# Paired mutations in a minibinder designed against a Variovorax acetyltransferase

The target was an acetyltransferase from Variovorax, possibly a single domain of the enzyme. The site was formed mainly by helices and loops and contained aromatic, aliphatic and methionine side chains alongside a few polar and basic ones.

Target sequence: MLVWNVLGRFGPRAFSPMRILLLRMFGATIGEGVLICPAIKVLMPWHLNIGAFTAVAEGVDIYNFGQVHIGKNTCVSQGVWLCTGSHDYNVPNFPLIWDDIRVGDGVWLAAQSFVGPGVTIGDGAVVGARSVVTRDLEGWTVYAGNPCALIKPRRRD

Starting minibinder, 79 residues: SEEEKKEEFAKLVAGYIVFLLRRDNGGSPDDIPDPDEAYEEKSEEERAAYRAGYDEISPEKREEAFKLFDELIEEAKKR

All structures and effects described here were computed, not measured. Each mutant was compared with the parent, meaning the best design up to that point. Residues belong to the binder unless assigned to the target.

## Ile57Trp/Arg79Tyr

Aromatic side chains replaced Ile57, in the loop after helix 3, and the C-terminal Arg79. Neither original residue had assignable contacts, because the starting design could not be placed reliably on the target. Predicted binding after Ile57Trp/Arg79Tyr was weaker. The mutant's placement was also uncertain, leaving the loss unexplained.

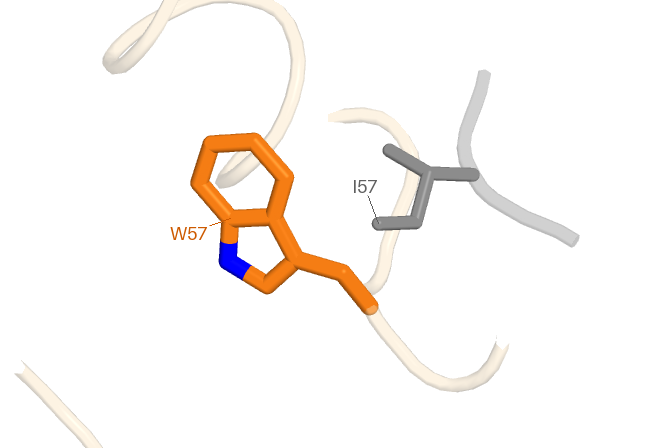
Ile57Trp, with the parent superposed on the mutant's pose, the old side chain gray and the new one orange; target residues, blue in close-ups, are too distant to appear. Each close-up shows one of several predicted models, with close polar atoms joined by dashes; only those that persist from model to model count as bonds in the text.

## Val13Met/Glu56Asp

Val13 in helix 1 was lengthened and Glu56 in helix 3 shortened, both at positions without known partners. The mutant was classified as reducing predicted affinity. No reliable interface emerged to indicate why.

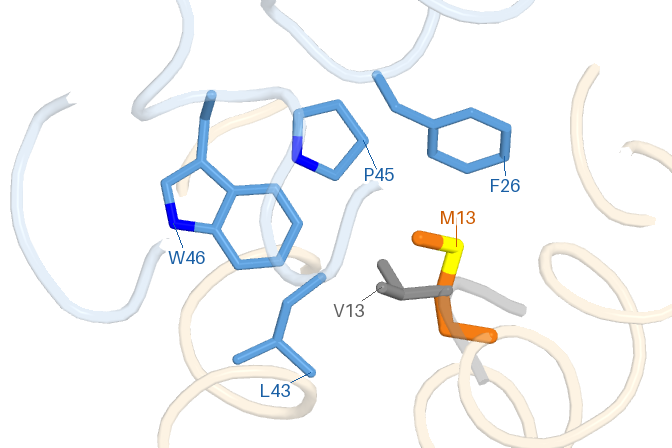
Val13Met with target Phe26, Leu43, Pro45 and Trp46.

## Gly53Pro/Ala65Leu

Gly53 in helix 3 and Ala65 in helix 4, whose contacts were undefined, became proline and leucine. By the model's reckoning, this mutant was a weaker binder than the parent. Its orientation remained unresolved, although proline, which lacks a backbone amide hydrogen, may have disturbed helix 3.

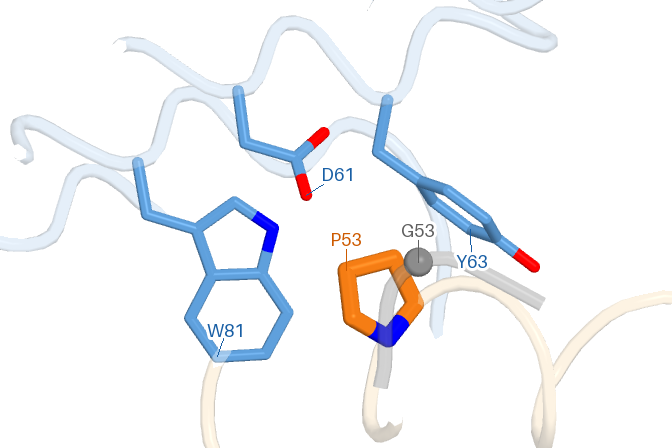
Gly53Pro with target Asp61, Tyr63 and Trp81, the parent superposed on the mutant's pose.

## Ile57Ala/Glu64Asp

Loop residue Ile57 and Glu64 in helix 4, neither with established contacts, were both shortened. Computed binding after these mutations was weaker. The complex was too uncertain to suggest a cause.

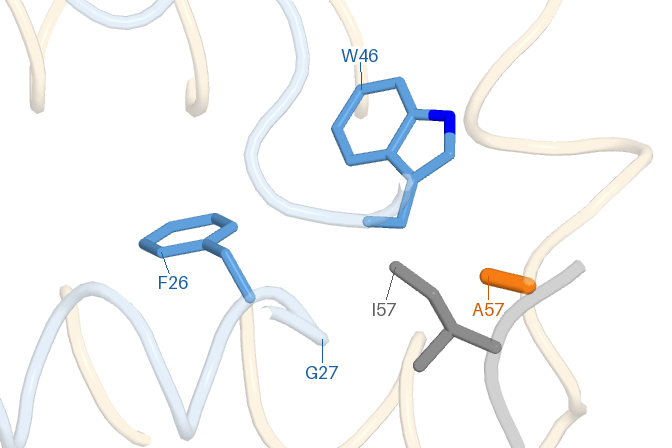
Ile57Ala with target Phe26, Gly27 and Trp46.

## Asp24Glu/Glu46Asp

Asp24 in helix 1 gained a methylene group and Glu46 in helix 3 lost one, preserving both charges. Their partners in the parent were unknown. The pair was predicted to be affinity-reducing. No dependable contacts accounted for this, and the starting design remained the parent.

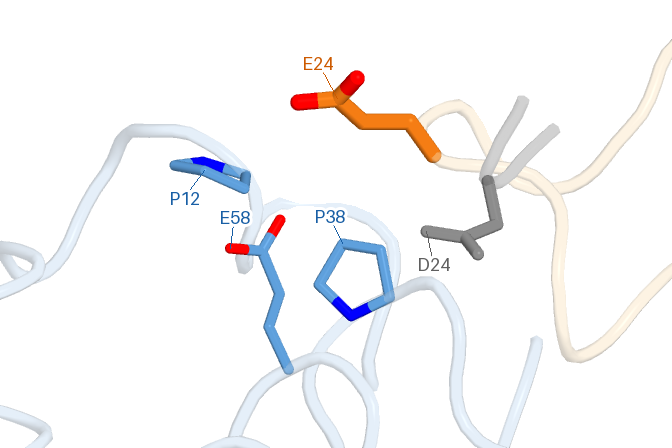
Asp24Glu with target Pro12, Pro38 and Glu58, the parent superposed on the mutant's pose.

## Leu21Asp/Ile57Val

Leu21 in helix 1 became acidic, and loop residue Ile57 was trimmed by one carbon. Neither had defined contacts. In the model, this mutant was a far stronger binder than the parent, and both mutations were carried forward.

The binder now adopted a well-defined position, with Val57 resting against target Phe26 and Trp46, whereas Asp21 made no persistent target contact. Valine may fit these aromatic rings better than the larger isoleucine and tryptophan or the smaller alanine. An indirect contribution from Asp21 could not be excluded.

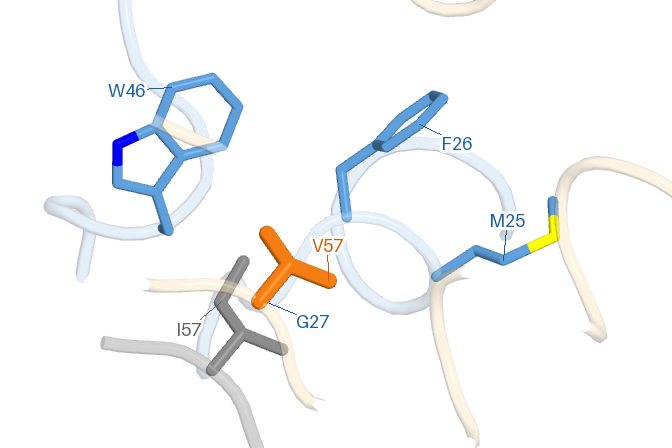
Ile57Val with target Met25, Phe26, Gly27 and Trp46.

## Glu46Leu/Glu56Met

Two helix 3 glutamates became hydrophobic. Glu46 had grazed target Leu43, while Glu56 had lain against target Trp46 and His47 and hydrogen-bonded to the histidine. Predicted binding after the change was far weaker, and the parent was kept. The mutant had no reliable placement, possibly because this edge of the interface was better served by polar side chains.

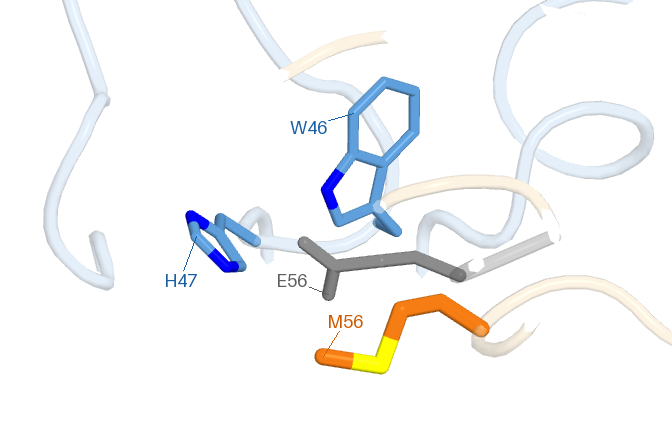
Glu56Met with target Trp46 and His47.

## Val13Arg/Asp24Glu

In helix 1, arginine replaced Val13, which had contacted target Phe26, and glutamate replaced Asp24. The aspartate had formed a salt bridge with target Arg19, rested on target Pro38 and hydrogen-bonded to the backbone of target Ala39. The mutant was classified as strongly reducing predicted affinity and was discarded.

Its interface could not be defined. Arginine may have forced a charge into a nonpolar contact, and the longer glutamate may have misaligned the polar interactions at position 24.

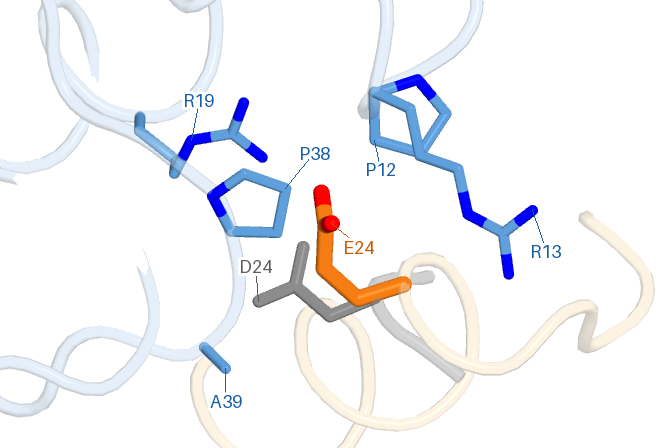
Asp24Glu with target Pro12, Arg13, Arg19, Pro38 and Ala39, the mutant superposed on the parent's pose.

## Val13Leu/Arg23Met

Also in helix 1, leucine replaced Val13 beside target Phe26, and methionine replaced Arg23, which had only skimmed target Leu7, Phe10, Gly11 and Pro12. By the model's reckoning, this mutant bound far more strongly than the parent, which it replaced.

Leu13 reached both Phe26 and Trp46 of the target, and Met23 settled against target Phe15. The gain came despite the loss of Tyr16's contact with target Met25 and of Glu56's hydrogen bond to target His47, so that bond appeared dispensable. Better nonpolar coverage of the target's rings was a plausible cause, although the two contributions were not separable. Since methionine at position 13 had appeared in an unfavorable pair, shape may matter there as well as hydrophobicity.

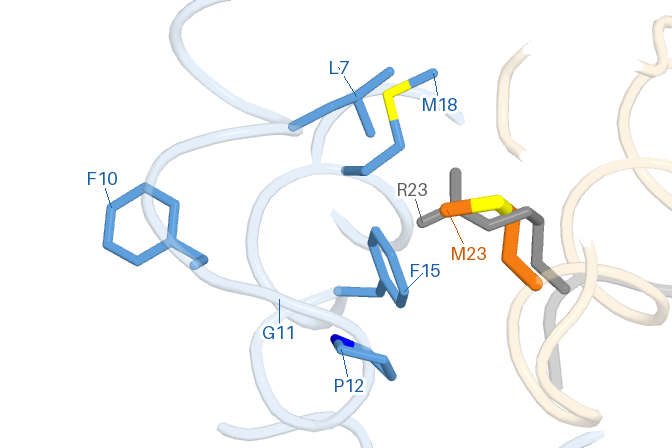
Arg23Met with target Leu7, Phe10, Gly11, Pro12, Phe15 and Met18.

## Gly15Ala/Glu64Lys

Gly15 in helix 1, which had no lasting target contact, became alanine, and Glu64 in helix 4, at the fringe of target Met25, became lysine. Modelled binding after Gly15Ala/Glu64Lys was stronger, and the mutant became the parent.

Contacts at both positions were unchanged and did not explain the gain. Alanine may have stabilized helix 1, as it favors helices more than glycine does, or the charge reversal may have improved the electrostatics.

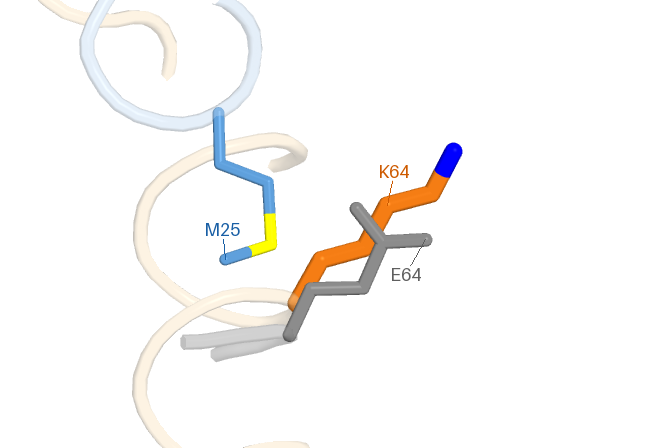
Glu64Lys with target Met25.

## Tyr50Arg/Ala65Glu

Charged residues replaced Tyr50 in helix 3, which had brushed target Leu43 and Trp46, and Ala65 in helix 4, which had sat against target Met25 and Phe26. The pair was predicted to be strongly affinity-reducing and was not retained. The binder's position became uncertain. A carboxylate would probably be costly to bury in the nonpolar space occupied by Ala65, although losing Tyr50 may also have mattered.

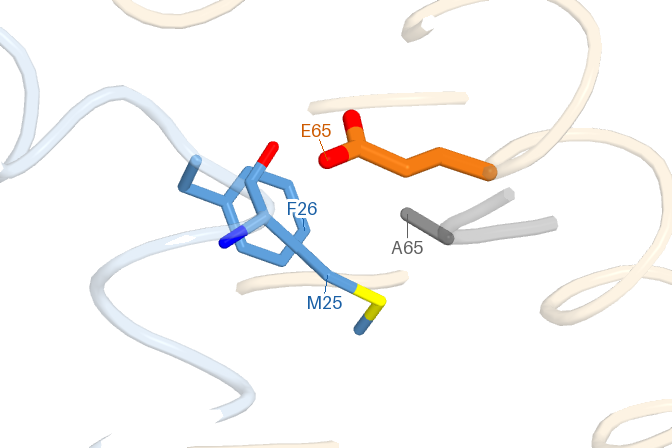
Ala65Glu with target Met25 and Phe26, the mutant superposed on the parent's pose.

## Met23Phe/Leu72Gln

Met23, the helix 1 partner of target Phe15, became phenylalanine, and Leu72, a helix 4 partner of target Trp4, became glutamine. In the model, this mutant was a far weaker binder than the parent, which was kept.

Phe23 contacted target Gly8 and Phe15, and Gln72 still met target Trp4, so lost contacts were not the explanation. The rigid ring may have fitted less well than flexible methionine, or the polar amide may have made a poorer partner for the indole.

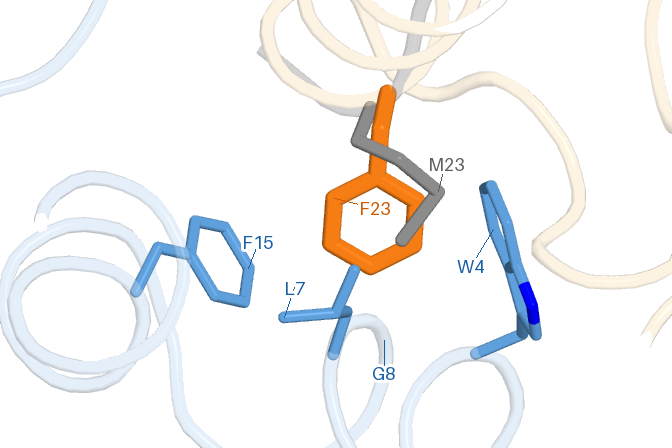
Met23Phe with target Trp4, Leu7, Gly8 and Phe15.

## Asp24Ala/Ala76Gly

Asp24, which had engaged target Arg19, Pro38 and Ala39, was cut back to alanine. Ala76 in helix 4, in marginal contact with target Trp4, became glycine. Computed binding after these mutations was far weaker, and neither was kept. No dependable arrangement remained. Alanine cannot form the salt bridge, which probably contributed, and glycine may have frayed the end of helix 4.

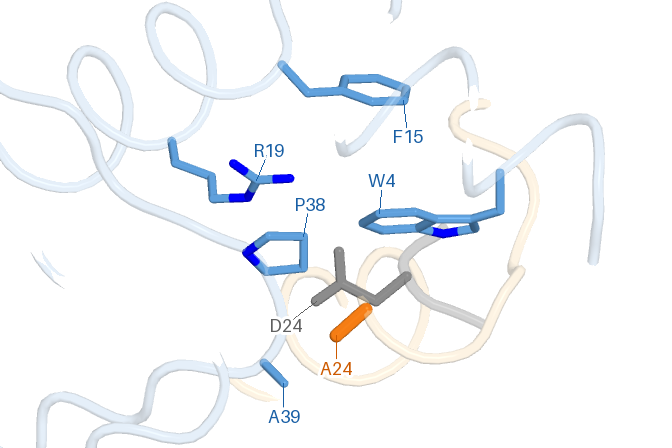
Asp24Ala with target Trp4, Phe15, Arg19, Pro38 and Ala39.

## Tyr16His/Ile32Met

Histidine replaced Tyr16, which lay in helix 1 against the target patch of Leu22, Met25 and Phe26. Methionine replaced Ile32, a loop residue without a consistent target partner. The mutant was classified as strongly reducing predicted affinity and was set aside.

His16 touched the same patch, and Met32 found no stable partner. Elsewhere, Leu68 gained a contact with target Leu21 and Lys61 lost one with target Met25. The smaller, more polar histidine may have covered the patch poorly, or Met32 may have altered the binder's own packing.

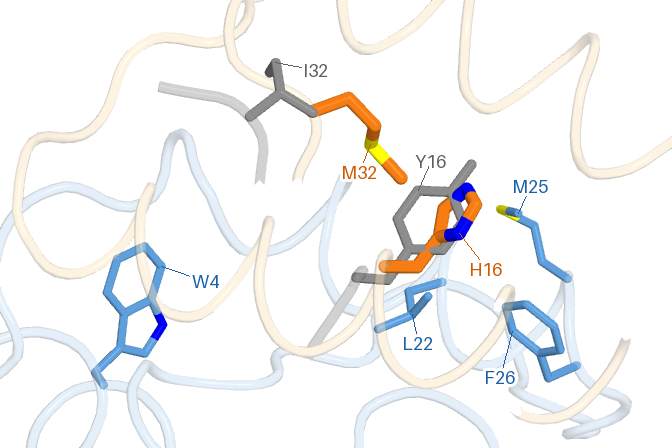
Tyr16His/Ile32Met with target Trp4, Leu22, Met25 and Phe26.

## Tyr50Leu/Val57Leu

Leucine replaced both Tyr50, which had lightly touched target Leu43 and Trp46, and Val57, which had rested on target Phe26 and Trp46. By the model's reckoning, this mutant bound far more weakly than the parent, and it was dropped. Its contacts could not be assigned. The result was consistent with a narrow size preference at position 57, but also with a structural role for Tyr50 in helix 3.

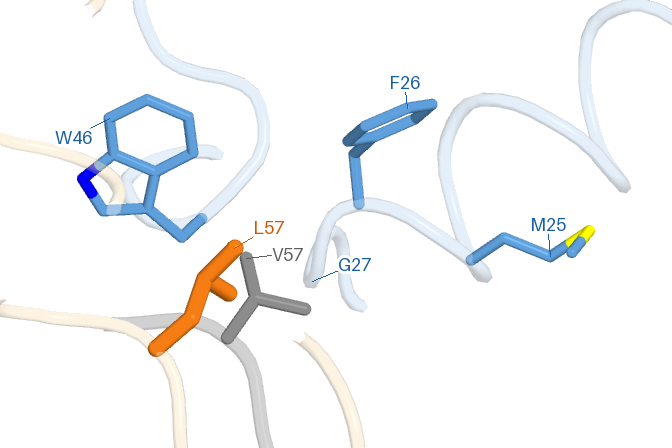
Val57Leu with target Met25, Phe26, Gly27 and Trp46.

## Lys64Trp/Arg79Phe

Aromatic residues replaced Lys64 in helix 4 and the terminal Arg79, which had made glancing contacts with target Met25 and Asn5, respectively. Predicted binding after the change was far weaker, so the parent stood. Trp64 only grazed target Met25, and Phe79 only grazed target Trp4. The mutations may have exchanged useful positive charges for rings that buried little surface.

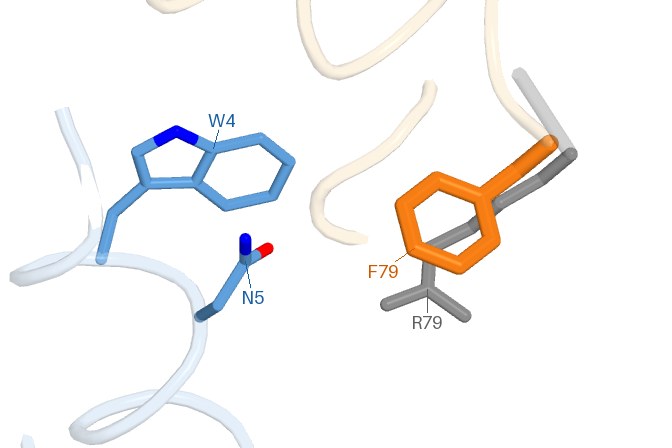
Arg79Phe with target Trp4 and Asn5.

## Asp24Arg/Pro29Ser

The charge of Asp24, the salt-bridge partner of target Arg19, was reversed, and loop residue Pro29, which had skimmed target Trp4 and Leu7, became serine. The pair was predicted to be strongly affinity-reducing and was rejected. The binder could no longer be located reliably. Repulsion between Arg24 and target Arg19 was a likely cause, although serine may also have loosened the loop.

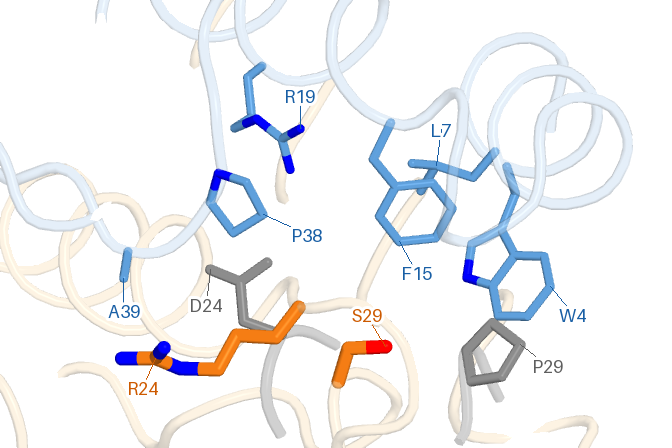
Asp24Arg/Pro29Ser with target Trp4, Leu7, Phe15, Arg19, Pro38 and Ala39.

## Final design and the target's preferences

The best design carried Val13Leu/Gly15Ala/Leu21Asp/Arg23Met/Ile57Val/Glu64Lys. Its interface was modelled with confidence, and its predicted binding was far stronger than that of the starting design.

Final sequence: SEEEKKEEFAKLLAAYIVFLDRMDNGGSPDDIPDPDEAYEEKSEEERAAYRAGYDEVSPEKREKAFKLFDELIEEAKKR

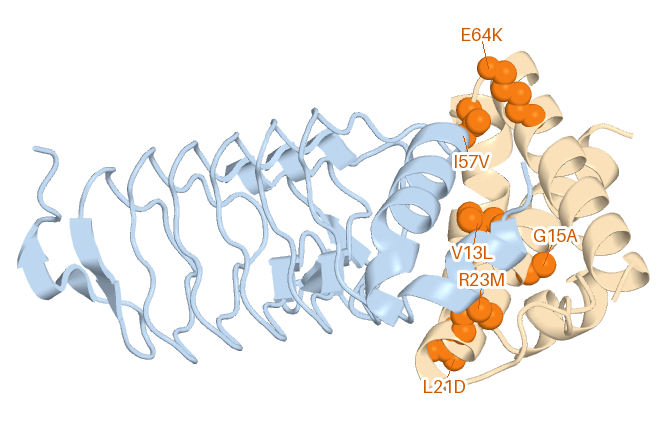
The final complex, with the target pale blue, the binder pale orange and side chains that differ from the starting design as orange spheres.

The predictions favored close nonpolar coverage of target Leu22, Met25, Phe26 and Trp46. Phe9, Leu12, Leu13, Tyr16, Val57 and Ala65 surrounded target Phe26, with Leu13 and Val57 joining Glu56 on target Trp46. Tyr16 and Leu20 covered target Leu22, while Tyr16, Lys61, Ala65 and Leu68 met target Met25. Further out, Phe19 lay on target Met18, Met23 on target Phe15, Ala49 on target Leu43 and Met44, and Leu72 and Glu75 on target Trp4. Polar anchoring came from Asp24, paired with target Arg19 and the backbone of target Ala39, and from Glu45, hydrogen-bonded to target Tyr63.

Because mutations came in pairs, preferences at single positions remain inferences. The predictions favored leucine at 13, tyrosine at 16, a flexible hydrophobic residue at 23, aspartate at 24, a compact branched residue at 57, a small nonpolar one at 65 and an aliphatic one at 72. They argued against replacing Asp24, even with glutamate, placing charged or more polar groups at 13, 16, 65 or 72, enlarging Val57, and adding aromatic bulk at the peripheral positions 64 and 79.